# Varying a minibinder against a PadR family regulator

The target is a PadR family transcriptional regulator from Eubacteriales.

Target sequence: MPKKSMENLTESMLYVLMAFHCRPMCGIEVAAFLDTLTKGRVQMGPATLYTILGKFEKEHYLQEIHVEGRKRTYRITERGELAYAQELERLRTCLADAQRLPPPAIPQPESPVTDPTPTPTHAPA

Starting minibinder, 67 residues: QETRRERAIRRLEERMRPKIKRDGDQFMEVLRYFIETGLRENPDLSLEAILEKVEAMFLRFVALMEQ

Computed backbone of the complex, before any changes:
């Protein structure tokens, strides 16, 4: 089994890998791609985005392939593709397990508290 | 000859360009991407409704990315 280089991917990290799985991009393109893909559910601001890009470059999930002024373009590496695939499989397994749960129990009404004749309790010694 | 669709898109692009503080060419490519995606994903909406949604989405995106 290949060894994971990172413990857990956050949801934001997974989506960044998802974007680069499709094609090379710069940061603003990743943000735009995810905004349209998720219909605005994933809106990634610059601070979070560039922190993730830096971390992924350090971990060798992404490789910078072009720099033009402030525009840095990255591609996903084979190591990044593996991390992406492993996280998707983890989530698929979680979903499959959840789908095997029995239906939840129907809540039962609480017993009435109006029992008018309680049996005497034990006297403490 | 410019179609009605092409004119509406051009007018949207012209309205949005002055609202971008930096990296204008990159943001204009994003706008074109949003338009393309909006047209593809909303075949049952009018052109005007699609471009209205795209404009709102683009303005929020610019605000987010420019801080």
């Amino acid at each position: 089994m290949p060894k994971k280089s990172m413990e857990n991917l956050t949801e934001s990290m997974l989506y960044v890998l998802m974007a680069f799985h499709c094609r090379p991009m710069c940061g603003i393109e990743v943000a735009a791609f995810l905004d349209t893909l998720t219909k605005g559910r994933v809106q990634m601001g610059p601070a979070t985005l560039y922190t993730i890009l830096g971390k992924f470059e350090k971990e060798h999930y992404l490789q910078e392939i072009h720099v033009e002024g402030r525009k840095r373009t990255y591609r996903i590496t084979e190591r990044g593709e593996l991390a992406y695939a492993q996280e998707l499989e983890r989530l698929r397994t979680c979903l499959a397990d959840a789908q095997r749960l029995p239906p939840p129990a129907i809540p039962q009404p609480e017993s009435p508290v109006t029992d008018p004749t309680p049996t005497p309790t034990h006297a403490p010694a | 000859q410019e179609t009605r669709r092409e004119r509406a898109i051009r007018r949207l692009e012209e309205r949005m360009r002055p609202k971008i503080k930096r990296d204008g060419d990159q943001f204009m490519e994003v706008l074109r991407y949003f338009i393309e995606t909006g047209l593809r994903e909303n075949p049952d909406l009018s052109l005007e409704a699609i471009l209205e949604k795209v404009e709102a989405m683009f303005l929020r995106f610019v605000a987010l990315m420019e801080q």

The site centers on a target helix bearing Ile28, Ala31, Ala32, Phe33, Asp35 and Thr36. Nearby lie a loop containing Gln43, Met44 and Gly45, a helical stretch from Pro46, and the basic pair Arg70 and Lys71.

Every structure and every shift in binding described here is computed, not measured. Each mutant is made from, and compared with, the best design so far, called the template.

## G24P and F61L

In this binder, G24P with F61L sharply reduces predicted binding. In the template, Gly24 in helix 2 makes no lasting contact, while Phe61 in helix 3 rests on the target's Ile28, Ala31 and Ala32. The mutant cannot be placed reliably on the target. Proline may distort the backbone, but this pair alone cannot show which change is responsible.

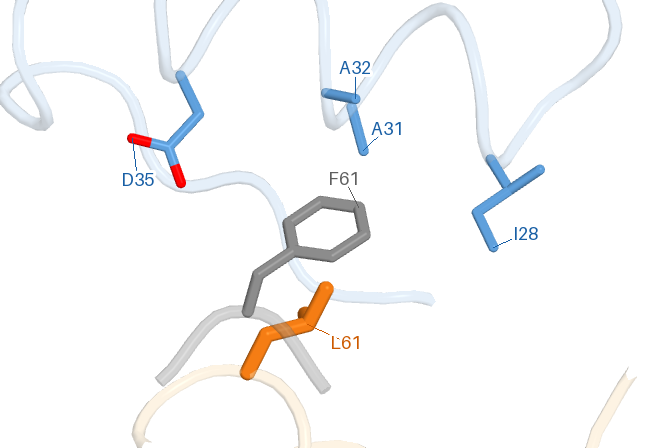
F61L beside target Ile28, Ala31 and Ala32, with the old side chain gray, the new one orange and target residues blue. In every panel, a dashed line is a polar contact in that particular model; the text follows the consensus of the predictions, so the two can differ.

## Q26H and F34D

With Q26H and F34D, modelled binding drops steeply. Both positions lie in binder helix 2, where Gln26 meets target Ile28 and Lys71, and Phe34 covers target Ala32 and Thr36. No dependable complex emerges for the mutant. Burying aspartate's charge where a hydrophobic ring sat is probably costly, though the histidine may contribute.

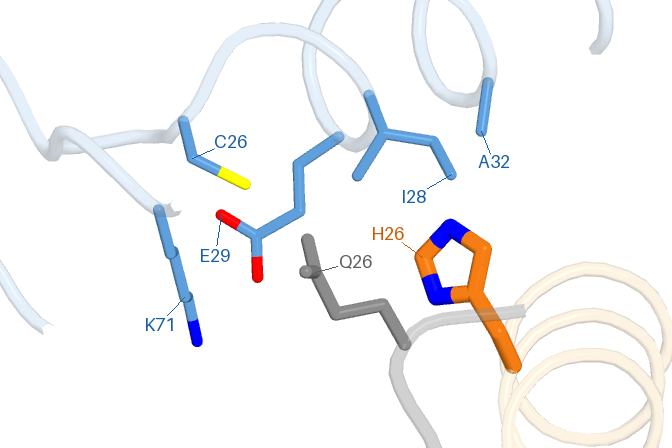
Q26H near target Ile28 and Lys71.

## Y33A and F34I

Carrying Y33A and F34I, the binder is expected to bind far less readily. The template's Tyr33 lies against target Phe33 and Thr36 and hydrogen-bonds to the threonine, which the binder's Phe34 also touches. The mutant's position is uncertain. Removing neighboring rings plausibly strips too much packing surface from helix 2.

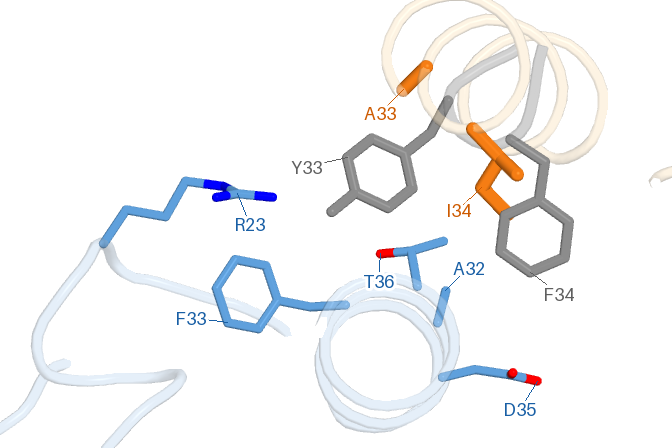
Y33A and F34I opposite target Ala32, Phe33 and Thr36.

## Y33M and M57Q

Against the target, Y33M with M57Q makes for a better predicted binder. The binder's Met33 gives up the tyrosine's contacts and settles on target Ala32. In helix 3, Met57 has no stable partner, whereas Gln57 hydrogen-bonds to target Asp35 and Thr36.

An amide can both donate and accept hydrogen bonds, which suits this polar patch, although the gain cannot be assigned to either change alone. Both enter the template.

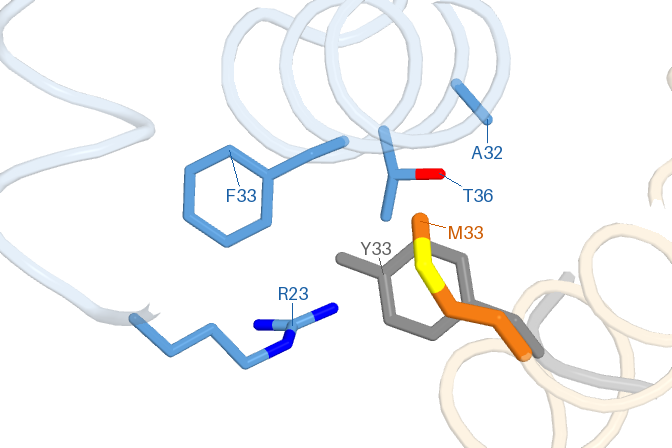
Y33M among target Ala32, Phe33 and Thr36.

## Q26A and Q57M

In the model, the Q26A and Q57M mutant looks like a much worse binder than the template. No trustworthy binding arrangement is found. Alanine is probably too short to reach target Ile28 and Lys71 as Gln26 does, and methionine cannot reproduce Gln57's hydrogen bonds to target Asp35 and Thr36. Either loss could matter.

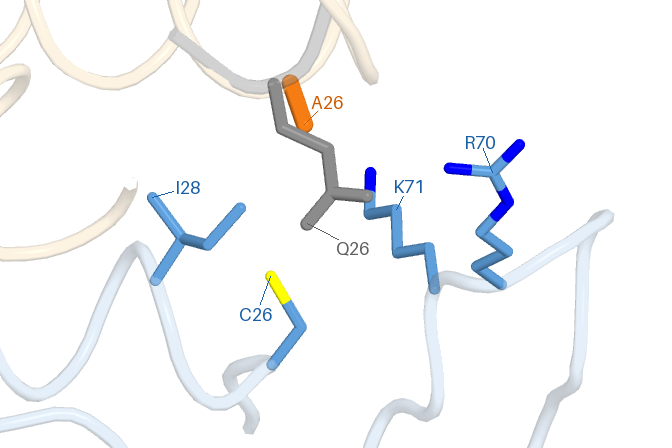
Q26A beside target Ile28, Arg70 and Lys71.

## F61L

In this binder, F61L alone boosts predicted binding. Leu61 keeps the ring's contacts with target Ala31 and Ala32 but lets go of Ile28. Elsewhere, binder Val30 meets target Glu29, and binder Arg60 forms a salt bridge with target Asp35. Binder Thr37 leaves target Thr36, and binder Glu41 loses its salt bridge to target Lys39.

Leucine may fit the shallow alanine surface more comfortably, letting the helices resettle. The earlier loss with G24P and F61L now points toward the proline, though the template differed. Leu61 is carried forward.

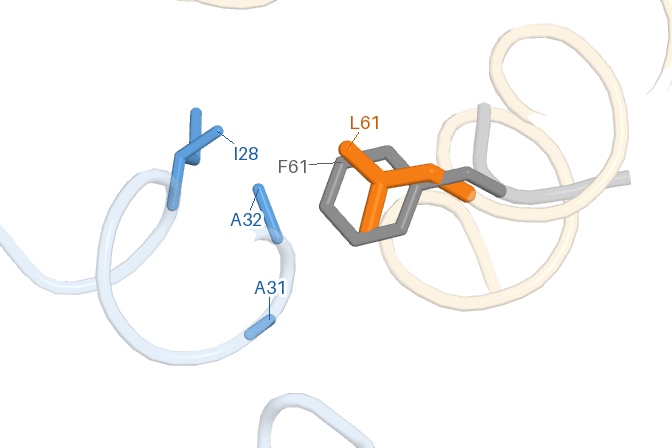
F61L facing target Ile28, Ala31 and Ala32.

## Q26W and L64N

With Q26W and L64N, computed binding drops. Whereas binder Gln26 touches target Ile28 and Lys71, Trp26 spreads across Ile28, Ala31, Gly45, Pro46, Leu49 and Tyr50, hydrogen-bonding to the last. In helix 3, Leu64 lies along target Gln43, Met44 and Gly45, but Asn64 holds only Gln43, with a hydrogen bond.

The whole binder shifts and picks up other contacts, while its Asp23 loses both target Ile28 and a salt bridge to target Arg70. A large side chain's new contacts may not repay what is displaced, though the asparagine could also be at fault.

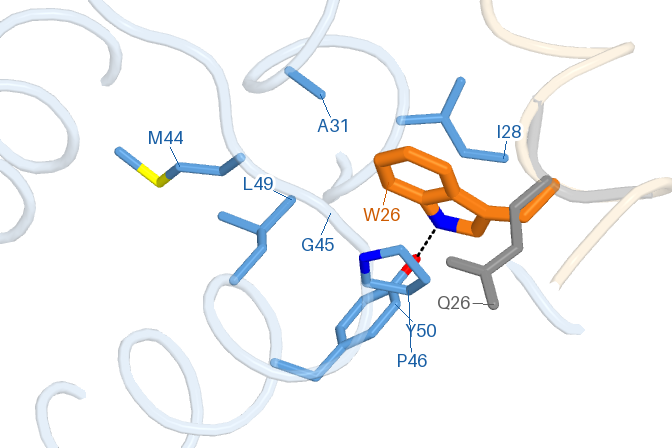
Q26W with target Ile28, Pro46, Leu49 and Tyr50.

## F34Y and L64T

Given F34Y and L64T, the binder is predicted to bind less readily. Like the phenylalanine, its Tyr34 sits on target Ala32, and it adds a hydrogen bond to target Asp35. Its Thr64, however, only grazes the target loop that leucine lies along. The shorter reach may cost more than the new bond returns, but the changes are not separated.

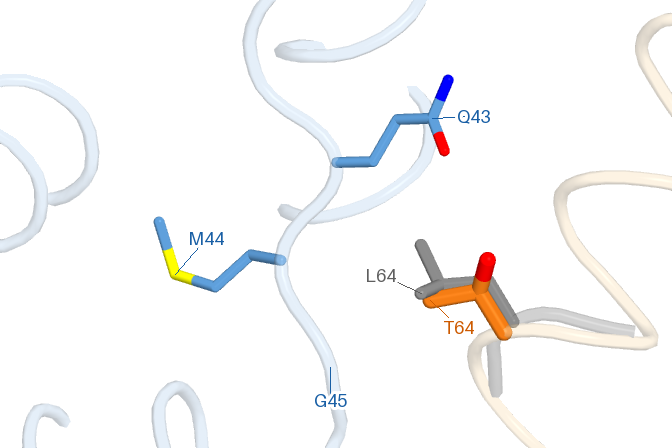
L64T beside target Gln43, Met44 and Gly45.

## M33Y and L64R

Against the target, M33Y with L64R makes for a better binder in the model. By now the template's Met33 only brushes target Arg23 and Ala32, whereas Tyr33 presses against target Phe33 and Thr36. Binder Arg64 keeps leucine's contacts with target Gln43 and Gly45 and hydrogen-bonds to the Met44 backbone. Binder Thr37 regains target Thr36, while the losses include binder Arg60's salt bridge.

Both changes join the template, and either could drive the gain. Tyrosine's return suggests that the earlier improvement owed more to Gln57 than to Met33.

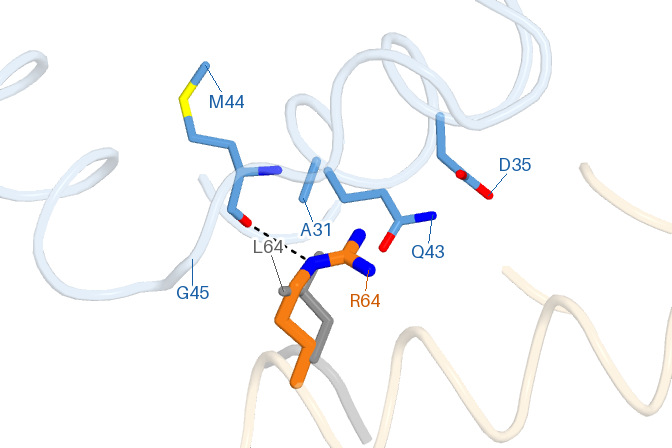
L64R alongside target Gln43, Met44 and Gly45.

## L61S

In this binder, L61S greatly reduces predicted binding. The template's Leu61 covers target Ala31 and Ala32, and with serine no convincing complex forms. A small polar side chain probably leaves those methyl groups without a hydrophobic partner.

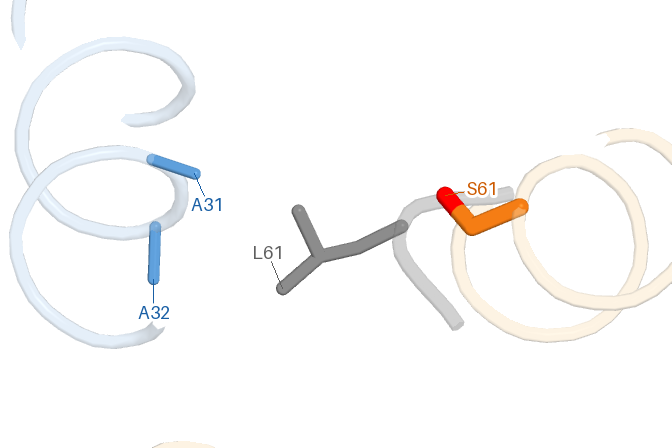
L61S opposite target Ala31 and Ala32.

## D23Y

With D23Y, modelled binding falls sharply. Asp23, in a binder loop, touches target Ile28 and forms a salt bridge with target Arg70. Tyrosine keeps the Ile28 contact but has no charge to offer the arginine. Because the change stands alone, it is good evidence that the salt bridge matters more here than added bulk.

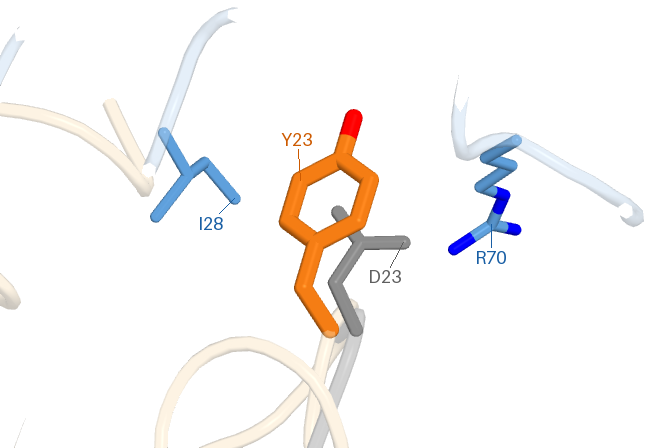
D23Y near target Ile28 and Arg70.

## R22P and R64L

Carrying R22P and R64L, the binder is expected to bind much less readily. Its loop residue Arg22 sits near the like charge of target Arg70, and proline removes that apparent repulsion without making a lasting contact. Leu64 still lies along the target loop but lacks arginine's hydrogen bond to the Met44 backbone.

Binder Asp23 also slips off target Ile28, so proline may be reshaping the binder's loop. That, the lost bond or both could outweigh any electrostatic relief.

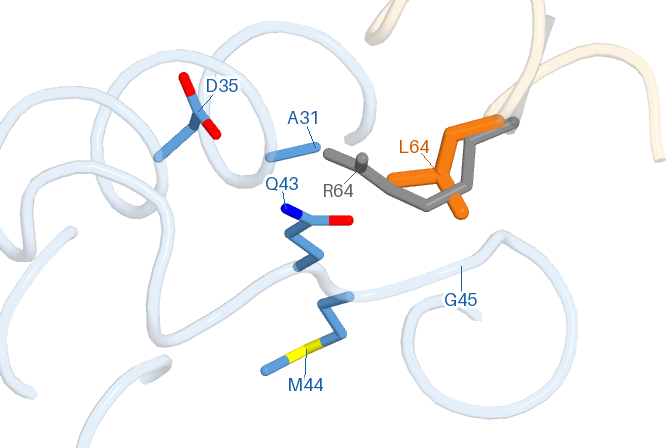
R64L next to target Gln43, Met44 and Gly45.

## D23T and Q57Y

The D23T and Q57Y mutant looks, by prediction, like a far worse binder than the template. Its placement is unresolved. Threonine cannot replace Asp23's salt bridge to target Arg70, and a bulky tyrosine is unlikely to match Gln57's hydrogen bonds to target Asp35 and Thr36. Their separate costs are unknown.

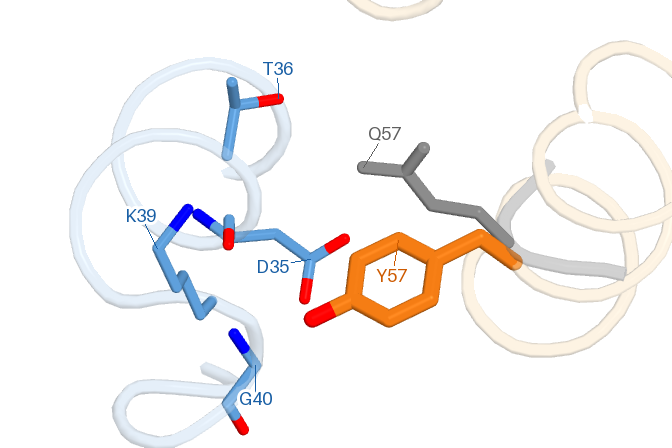
Q57Y near target Asp35, Thr36 and Lys39.

## R64Q

In this binder, R64Q reduces computed binding. Gln64 preserves the hydrogen bond to the target's Met44 backbone and lies against Gln43 and Met44, where arginine meets Gln43 and Gly45. That bond alone therefore does not explain arginine's advantage. Its length or positive charge may help, but the contacts do not settle the matter.

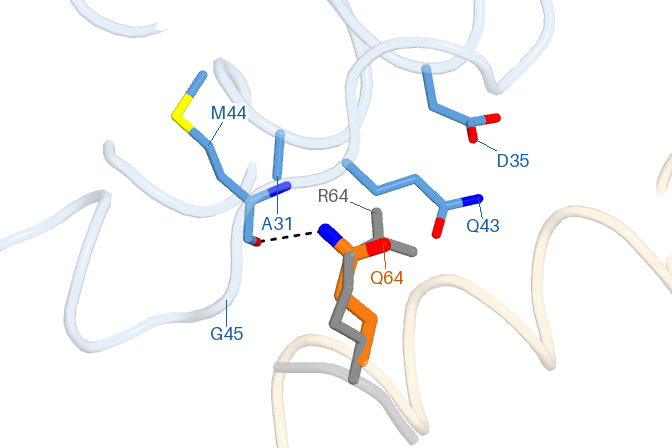
R64Q with target Asp35, Gln43, Met44 and Gly45.

## F34S

With F34S, predicted binding drops steeply. The template's Phe34 rests on target Ala32, and the serine mutant finds no well-defined position. Although the ring's contact looks modest, it probably shields the hydrophobic center of the interface and may also support the binder's own fold.

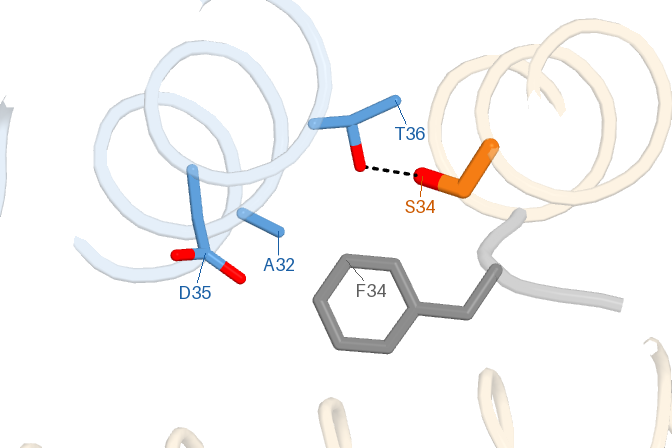
F34S facing target Ala32, Asp35 and Thr36.

## L61R

Given L61R, the binder is expected to engage the target far less readily. Leucine's fit over target Ala31 and Ala32 gives way to an uncertain arrangement. Arginine has ample size, but its charge is presumably hard to bury against these nonpolar residues.

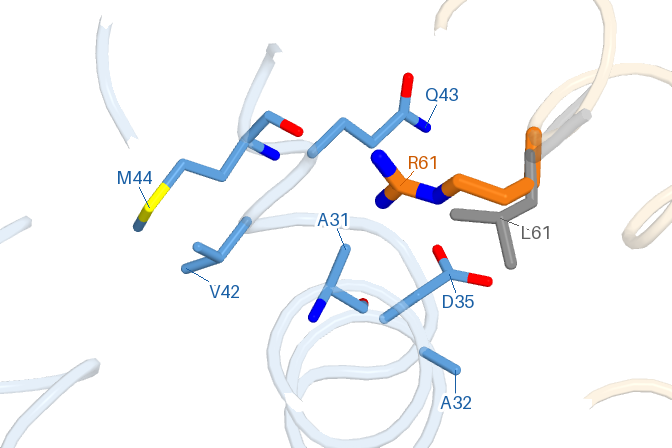
L61R beside target Ala31, Ala32 and Asp35.

## E41K and L61A

Against the target, E41K with L61A makes for a much worse predicted binder. Glu41, in binder helix 2, only skims target Thr36 and Lys39, while Leu61 covers target Ala31 and Ala32. The mutant yields no reliable complex. Lost packing at position 61 would agree with the serine result, though the new lysine might also repel target Lys39.

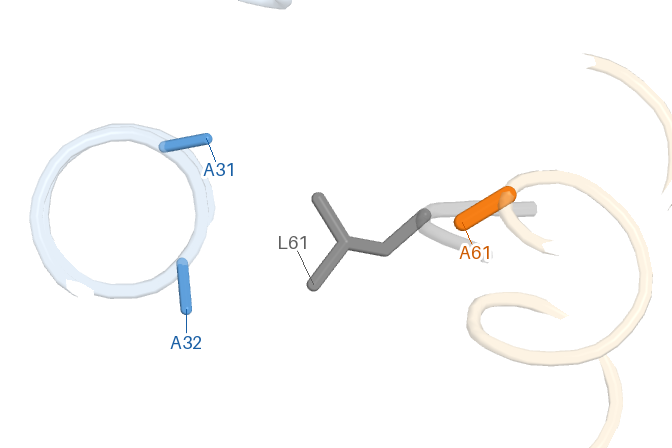
L61A opposite target Ala31 and Ala32.

## The resulting design

The best design is the template produced by M33Y and L64R. It differs from the start by M57Q, F61L and L64R, and it is predicted to bind far better, with a confidently modelled interface.

Final sequence: QETRRERAIRRLEERMRPKIKRDGDQFMEVLRYFIETGLRENPDLSLEAILEKVEAQFLRLVARMEQ

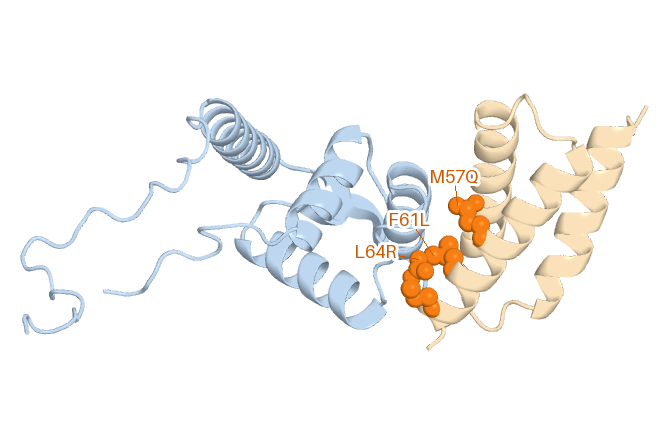
The final complex, with the target pale blue, the binder pale orange and the side chains that differ from the start as orange spheres.

## What this target wants

The predictions favor a hydrophobic center over target Ile28, Ala31 and Ala32, supplied by binder Phe27, Val30, Phe34, Leu61 and Met65. Position 61 does best with leucine, ahead of phenylalanine, and position 34 with phenylalanine. Binder Gln26 and Tyr33 flank this center, though neither is varied alone.

Around it, the predictions favor matched polar partners: an acidic residue at binder position 23 for target Arg70, glutamine at 57 for target Asp35 and Thr36, and arginine at 64 for the target loop around Met44.

They disfavor small or charged residues at binder positions 34 and 61, loss of the charge at 23, and shorter polar residues at 64. Proline at 22 or 24 and tryptophan at 26 also warrant caution, although each appears only alongside another change.